Client: My target is the Rho-binding antiterminator from Saccharospirillum sp.: MAAYQILDCDLHDYLEIACMHRYDLLVELLSGEQFNARALTTYTAKGKGEYLVLEADAGQQEVRIDRLLAITPLNPKACFGRVTFKP

The starting design is an 81-residue minibinder: SSEAEEREARQTIDAIYKLLERQGARLLKNRDEKKYEELRAHAEAAKEILAYYRENVKDADVQEKIEEYEEFKDALFEELQ

The two are predicted to dock like this:
Amino acid sequence: MAAYQILDCDLHDYLEIACMHRYDLLVELLSGEQFNARALTTYTAKGKGEYLVLEADAGQQEVRIDRLLAITPLNPKACFGRVTFKP
Amino acid sequence: SSEAEEREARQTIDAIYKLLERQGARLLKNRDEKKYEELRAHAEAAKEILAYYRENVKDADVQEKIEEYEEFKDALFEELQ
Repeated sequence: MAAYQILDCDLHDYLEIACMHRYDLLVELLSGEQFNARALTTYTAKGKGEYLVLEADAGQQEVRIDRLLAITPLNPKACFGRVTFKP
Repeated sequence: SSEAEEREARQTIDAIYKLLERQGARLLKNRDEKKYEELRAHAEAAKEILAYYRENVKDADVQEKIEEYEEFKDALFEELQ
């Protein structure tokens, strides 16, 4: 794949909301892997893309956002439900 | 309040404001009931964050930013209804 994927503006906003509120997320990856983690922040690595920084029981980790399938806030009063990042 | 706390508050309030402004503008162009309810829920959740800063960060600039946000929020939701 020569072109990187640009996250839709609405989808990026859900990542920002999750980080603002430090939501506990069910994170689903395109690989099929799933895990629980708390959203911390996003950042862009020049030339490498945008990453979601998460805190899981095993420690802090980062996921490139083009590898996300979905996120689902687990908090009872979360602002949104499951959001998919791929059509 | 410390300079670090004041900087954090300004950055967080600005982020909350910009997100509300961006999503509000989208809703003014293309109404979507689900997105509207999500935005209202976000604004409601943000009250807790802003209440913390209102109580704990006494810097005048920070307090003014909170007031400006609240005025914008109220005007936006008036326009959206």

Where do they meet?

Consultant: The binder's first two helices lie against a target helix bearing acidic D13 and E16, hydrophobic I17 and M20, and H21, with D10 in an adjoining loop. All structures here are modeled, and every effect on binding is predicted rather than measured.

Client: The first candidate is N30->G, at a binder loop position with no consistent target contact.

Consultant: It is disfavored by the calculation. No reliable binding pose emerges, and the contacts don't explain why.

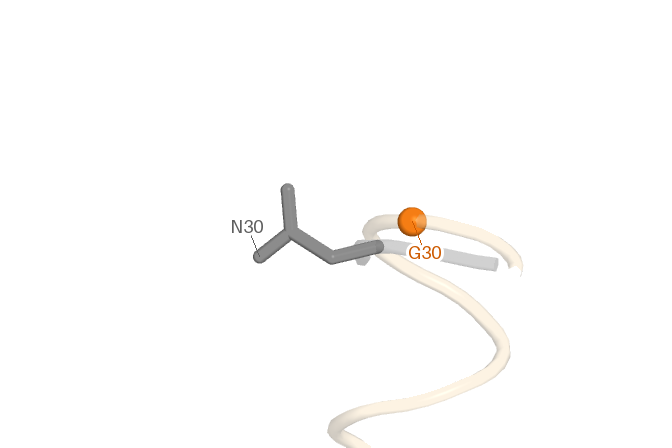
N30->G is overlaid on the earlier pose, with old side chains gray, new ones orange and target residues blue in all close-ups, though no target residue is near enough here. Dashes in these pictures mark polar contacts in a single prediction; the discussion ignores those that don't recur across predictions.

Client: What about A15->S in helix 1? The alanine grazes target M20.

Consultant: Predicted binding is essentially unchanged. Serine grazes M20 too, so its hydroxyl seems to add nothing. The starting design remains the incumbent, the best so far.

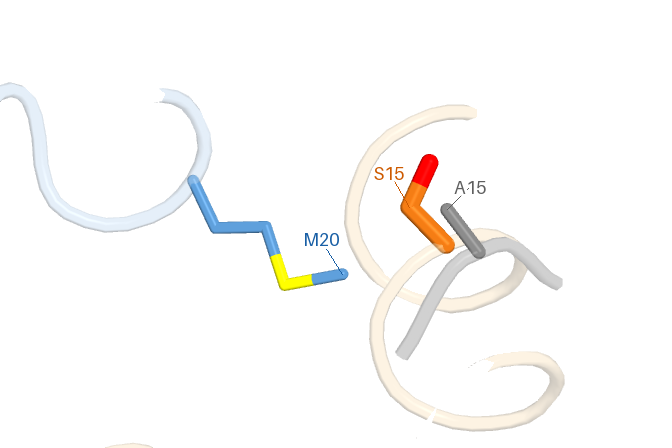
A15->S is shown beside target M20.

Client: And L19->F? That helix 1 leucine rests against target I17 and M20.

Consultant: This is expected to be a weaker binder, with no dependable pose. Phenylalanine is also hydrophobic, but its broad, rigid ring may fit the patch less well.

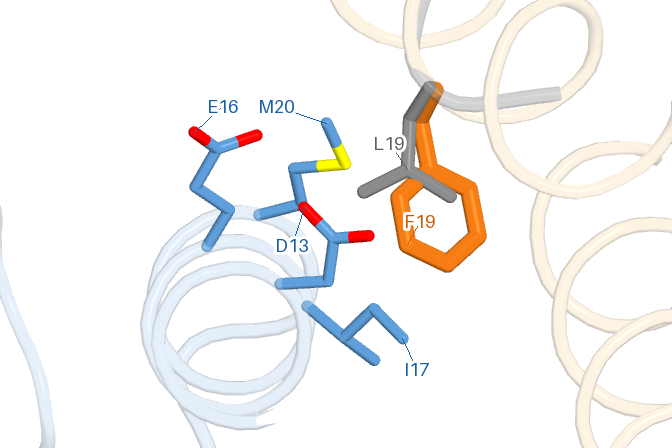
L19->F is overlaid on the earlier pose near target D13, E16, I17 and M20.

Client: Take E38->G + H42->Y + A45->L, in helix 2. E38 packs and hydrogen-bonds with target Y14, H42 sits against target I17, M20 and H21, and A45 brushes target H21 and C79.

Consultant: The calculation disfavors it and leaves its placement uncertain. Losing the Y14 contact or crowding the interface could be responsible, but the swaps can't be separated.

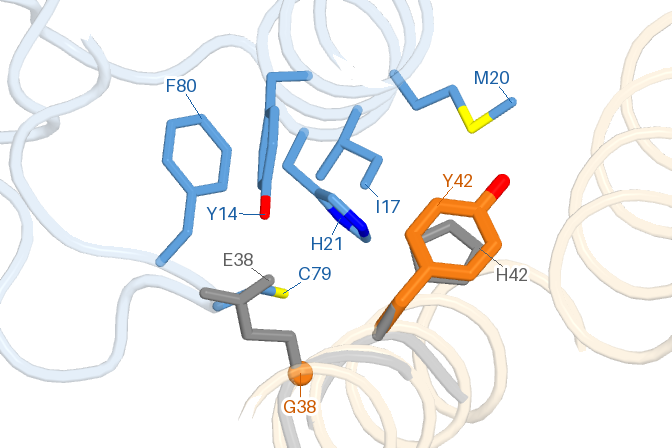
H42->Y + E38->G is overlaid on the earlier pose near target Y14, I17, M20, H21 and C79.

Client: How does R26->Y fare? This helix 1 arginine touches target C9 and forms salt bridges with target D10 and D13.

Consultant: Weaker binding is expected. No clear pose appears, plausibly because neutral tyrosine cannot pair charges with those aspartates.

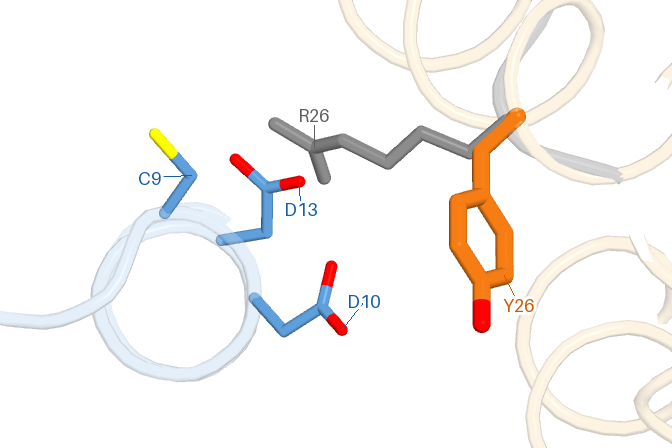
R26->Y is overlaid on the earlier pose by target C9, D10 and D13.

Client: A turn away, binder Q23 hydrogen-bonds to target D13. What does Q23->E do?

Consultant: It is disfavored, and the model can't place it reliably. Glutamate gives up the amide's hydrogen-bond donor and probably repels D13.

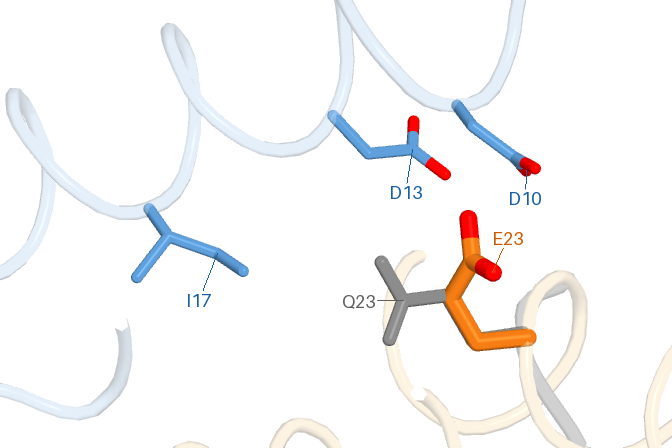
Q23->E is overlaid on the earlier pose by target D10, D13 and I17.

Client: Next is E21->D + K65->L, in helices 1 and 3. Neither old residue holds a target contact.

Consultant: The pair is favored by the calculation and becomes the incumbent. Neither new residue engages the target, though binder H42 now also touches target C79. The effect may be indirect, and neither swap can be credited alone.

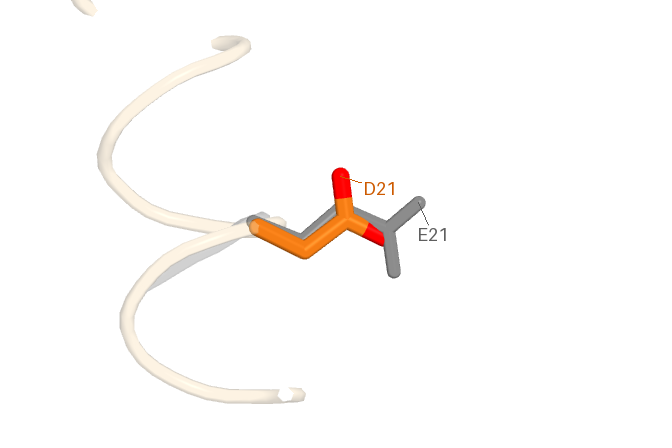
E21->D is shown with no target residue close enough to draw.

Client: On that background, what about L19->M? The leucine now lies against target D13, I17 and M20.

Consultant: It is expected to be a weaker binder. Its pose is uncertain, and flexible methionine may fill the space less snugly than branched leucine.

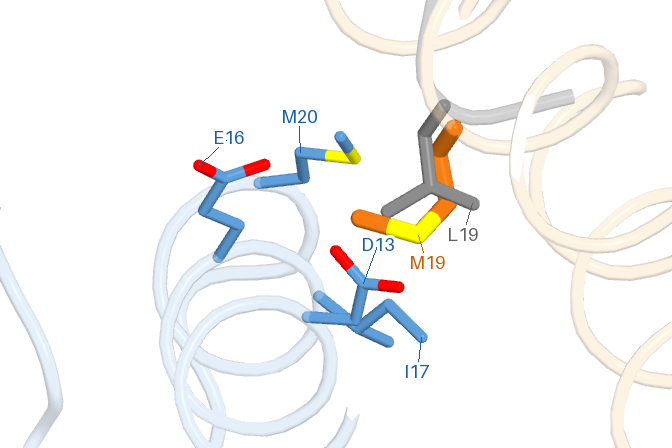
L19->M is shown with target D13, E16, I17 and M20.

Client: And L19->R, replacing the same leucine?

Consultant: The calculation strongly disfavors it, finding no convincing pose. Despite the acids nearby, putting a charge against target I17 and M20 is probably costly.

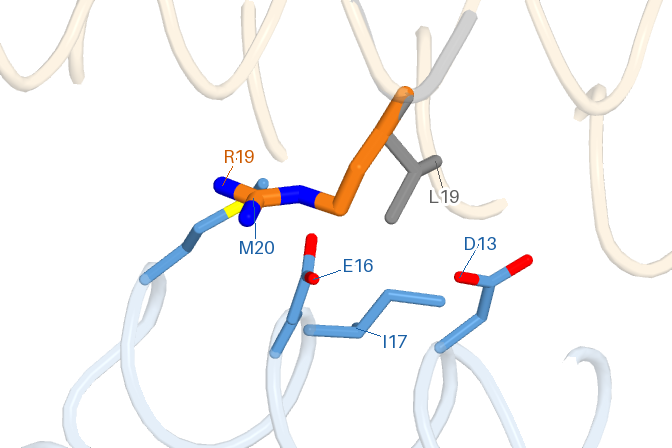
L19->R is overlaid on the earlier pose near target D13, E16, I17 and M20.

Client: What of R26->H, where arginine bridges to target D10 and D13?

Consultant: That is disfavored. Histidine keeps no stable target contact, and binder H42 loses target C79. Shorter and mostly neutral, histidine likely lacks the reach and charge for those acids.

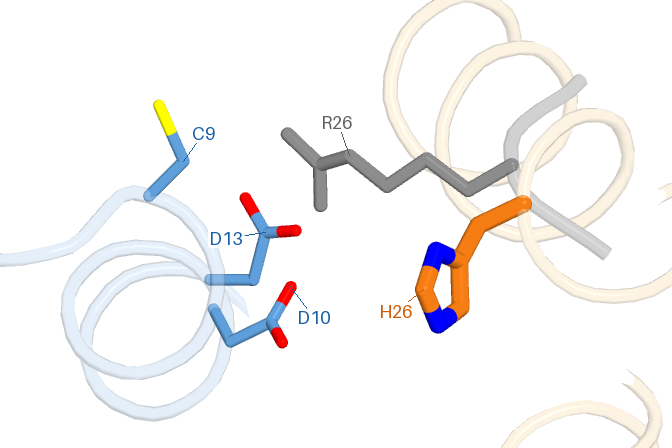
R26->H is shown with target C9, D10 and D13.

Client: Consider A15->G + E38->D + A45->G. A15 skims target M20, E38 bonds to target Y14, and A45 skims target H21 and C79.

Consultant: A much weaker binder is expected, without a settled pose. The glycines may loosen the helices, and aspartate may fall short of Y14, but no swap is isolated.

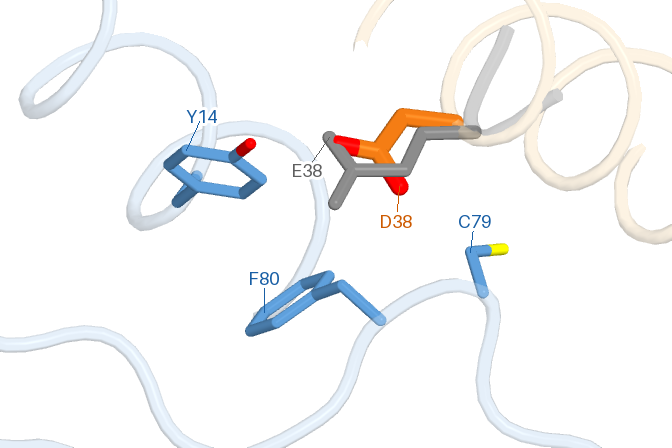
E38->D is overlaid on the earlier pose near target Y14, C79 and F80.

Client: How about I16->F + Q23->Y + R26->A, all in helix 1? I16 lightly touches target M20, Q23 bonds to target D13, and R26 pairs with target D10 and D13.

Consultant: It is heavily disfavored, and its placement is unreliable. Removing two partners of D13 is a plausible cause, though the added aromatic bulk could contribute.

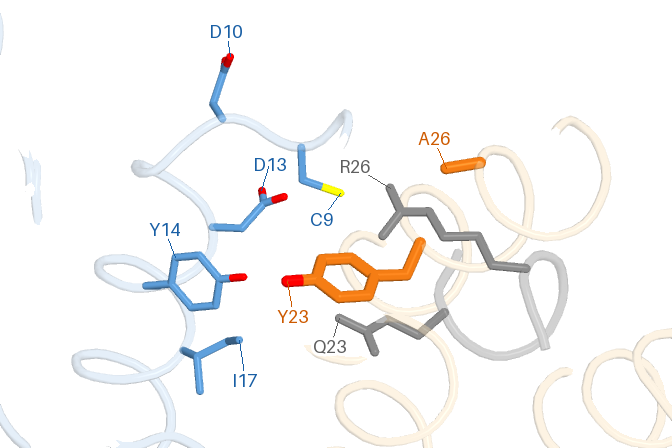
Q23->Y + R26->A is shown with target C9, D10, D13, Y14 and I17.

Client: Then L19->Q + E38->M + A46->Q? L19 covers target D13, I17 and M20, E38 bonds to target Y14, and A46 in helix 2 just reaches target H21.

Consultant: Expected binding is far weaker, with no trustworthy pose. Polar glutamine may suit leucine's patch poorly and methionine can't replace the hydrogen bond, but each swap's share is unknown.

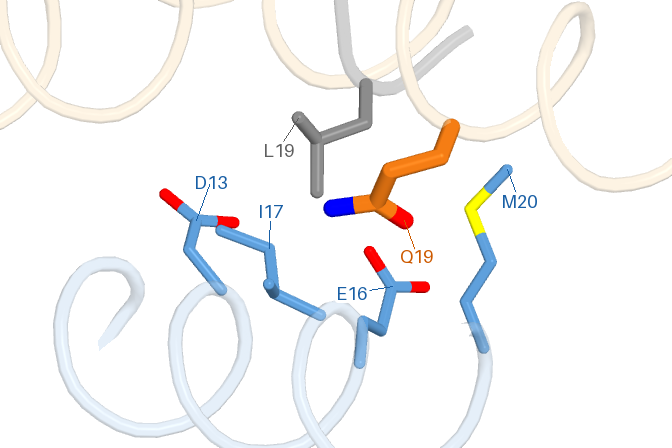
L19->Q is shown with target D13, E16, I17 and M20.

Client: What about R26->W + E38->Q? The arginine pairs with target D10 and D13, the glutamate with target Y14.

Consultant: The calculation disfavors it and yields no firm pose. That fits the other losses of charge at binder position 26, though E38->Q may matter too.

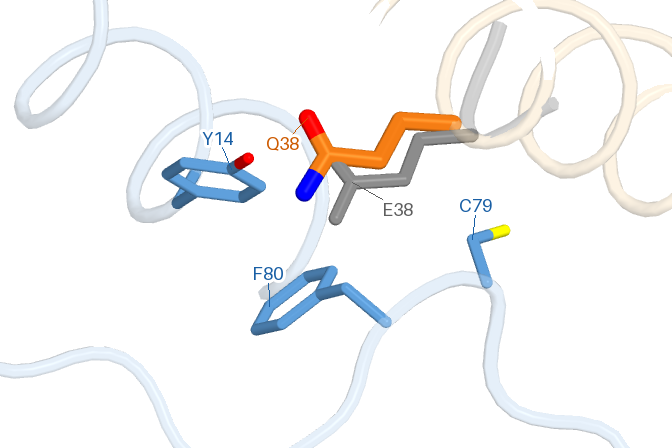
E38->Q is overlaid on the earlier pose near target Y14, C79 and F80.

Client: And A46->V, where alanine just reaches target H21?

Consultant: It is strongly favored and becomes the incumbent. Valine still only brushes H21, but binder H42 gains a hydrogen bond to that residue. The extra bulk may adjust how helix 2 sits.

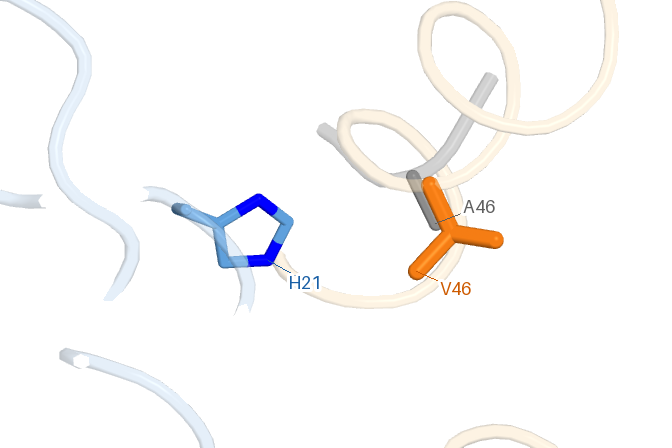
A46->V is shown beside target H21.

Client: What about T12->V + N30->G + V46->A? T12 in helix 1 and N30 in the loop have no regular target contact, while V46 brushes target H21.

Consultant: This is expected to be a much stronger binder, and it takes over as the incumbent. The pose shifts, and V12 nestles against target M20 and R22. Binder E8 gains a salt bridge to target R22, and binder Q11 meets target T41. In exchange, binder L19 leaves target M20, and the salt bridges from binder R22 to target E16 and binder K35 to target D10 disappear.

Valine's new hydrophobic contact may drive this, but it isn't isolated. N30->G alone is disfavored and V46->A undoes a predicted gain, so a swap's worth may depend on its company.

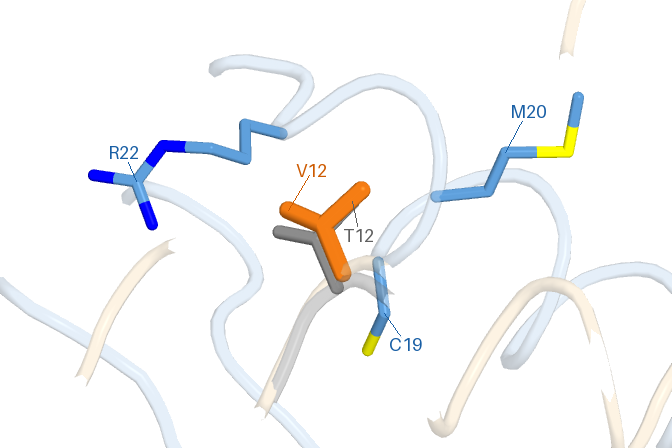
T12->V is shown with the old binder overlaid on the new pose, near target C19, M20 and R22.

Client: Which design comes out best overall?

Consultant: That one, which the calculation favors by far over the start. It carries T12->V + E21->D + N30->G + K65->L, and its interface is confidently predicted: SSEAEEREARQVIDAIYKLLDRQGARLLKGRDEKKYEELRAHAEAAKEILAYYRENVKDADVQELIEEYEEFKDALFEELQ

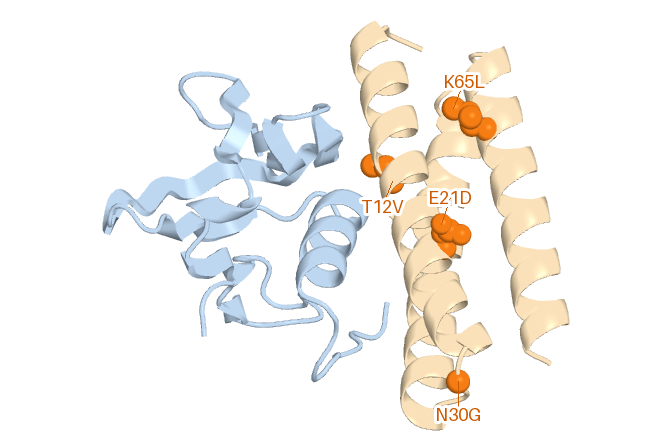
The final complex shows the target in pale blue and the binder in pale orange, with side chains that differ from the start as orange spheres.

Client: So what does this target want from a binder?

Consultant: The predictions favor positive charges and hydrogen-bond donors around target D13, supplied by binder R22, Q23 and R26. Beside them, they favor aliphatic side chains: binder L19 on target I17, and binder V12, A15, I16 and I49 around target M20.

In the final pose, binder H42 packs against target I17 and hydrogen-bonds to target Y4, which binder A41 and A45 also touch. Polar contacts complete the interface, from binder E8 to target R22, binder K18 to target T42, and binder K35 to the backbone of target D8. Many of these positions are never swapped alone, so their preferences are less certain.

The predictions argue most clearly against trading binder L19 for an aromatic, more flexible or charged residue, putting an acid at 23, or giving up the arginine at 26.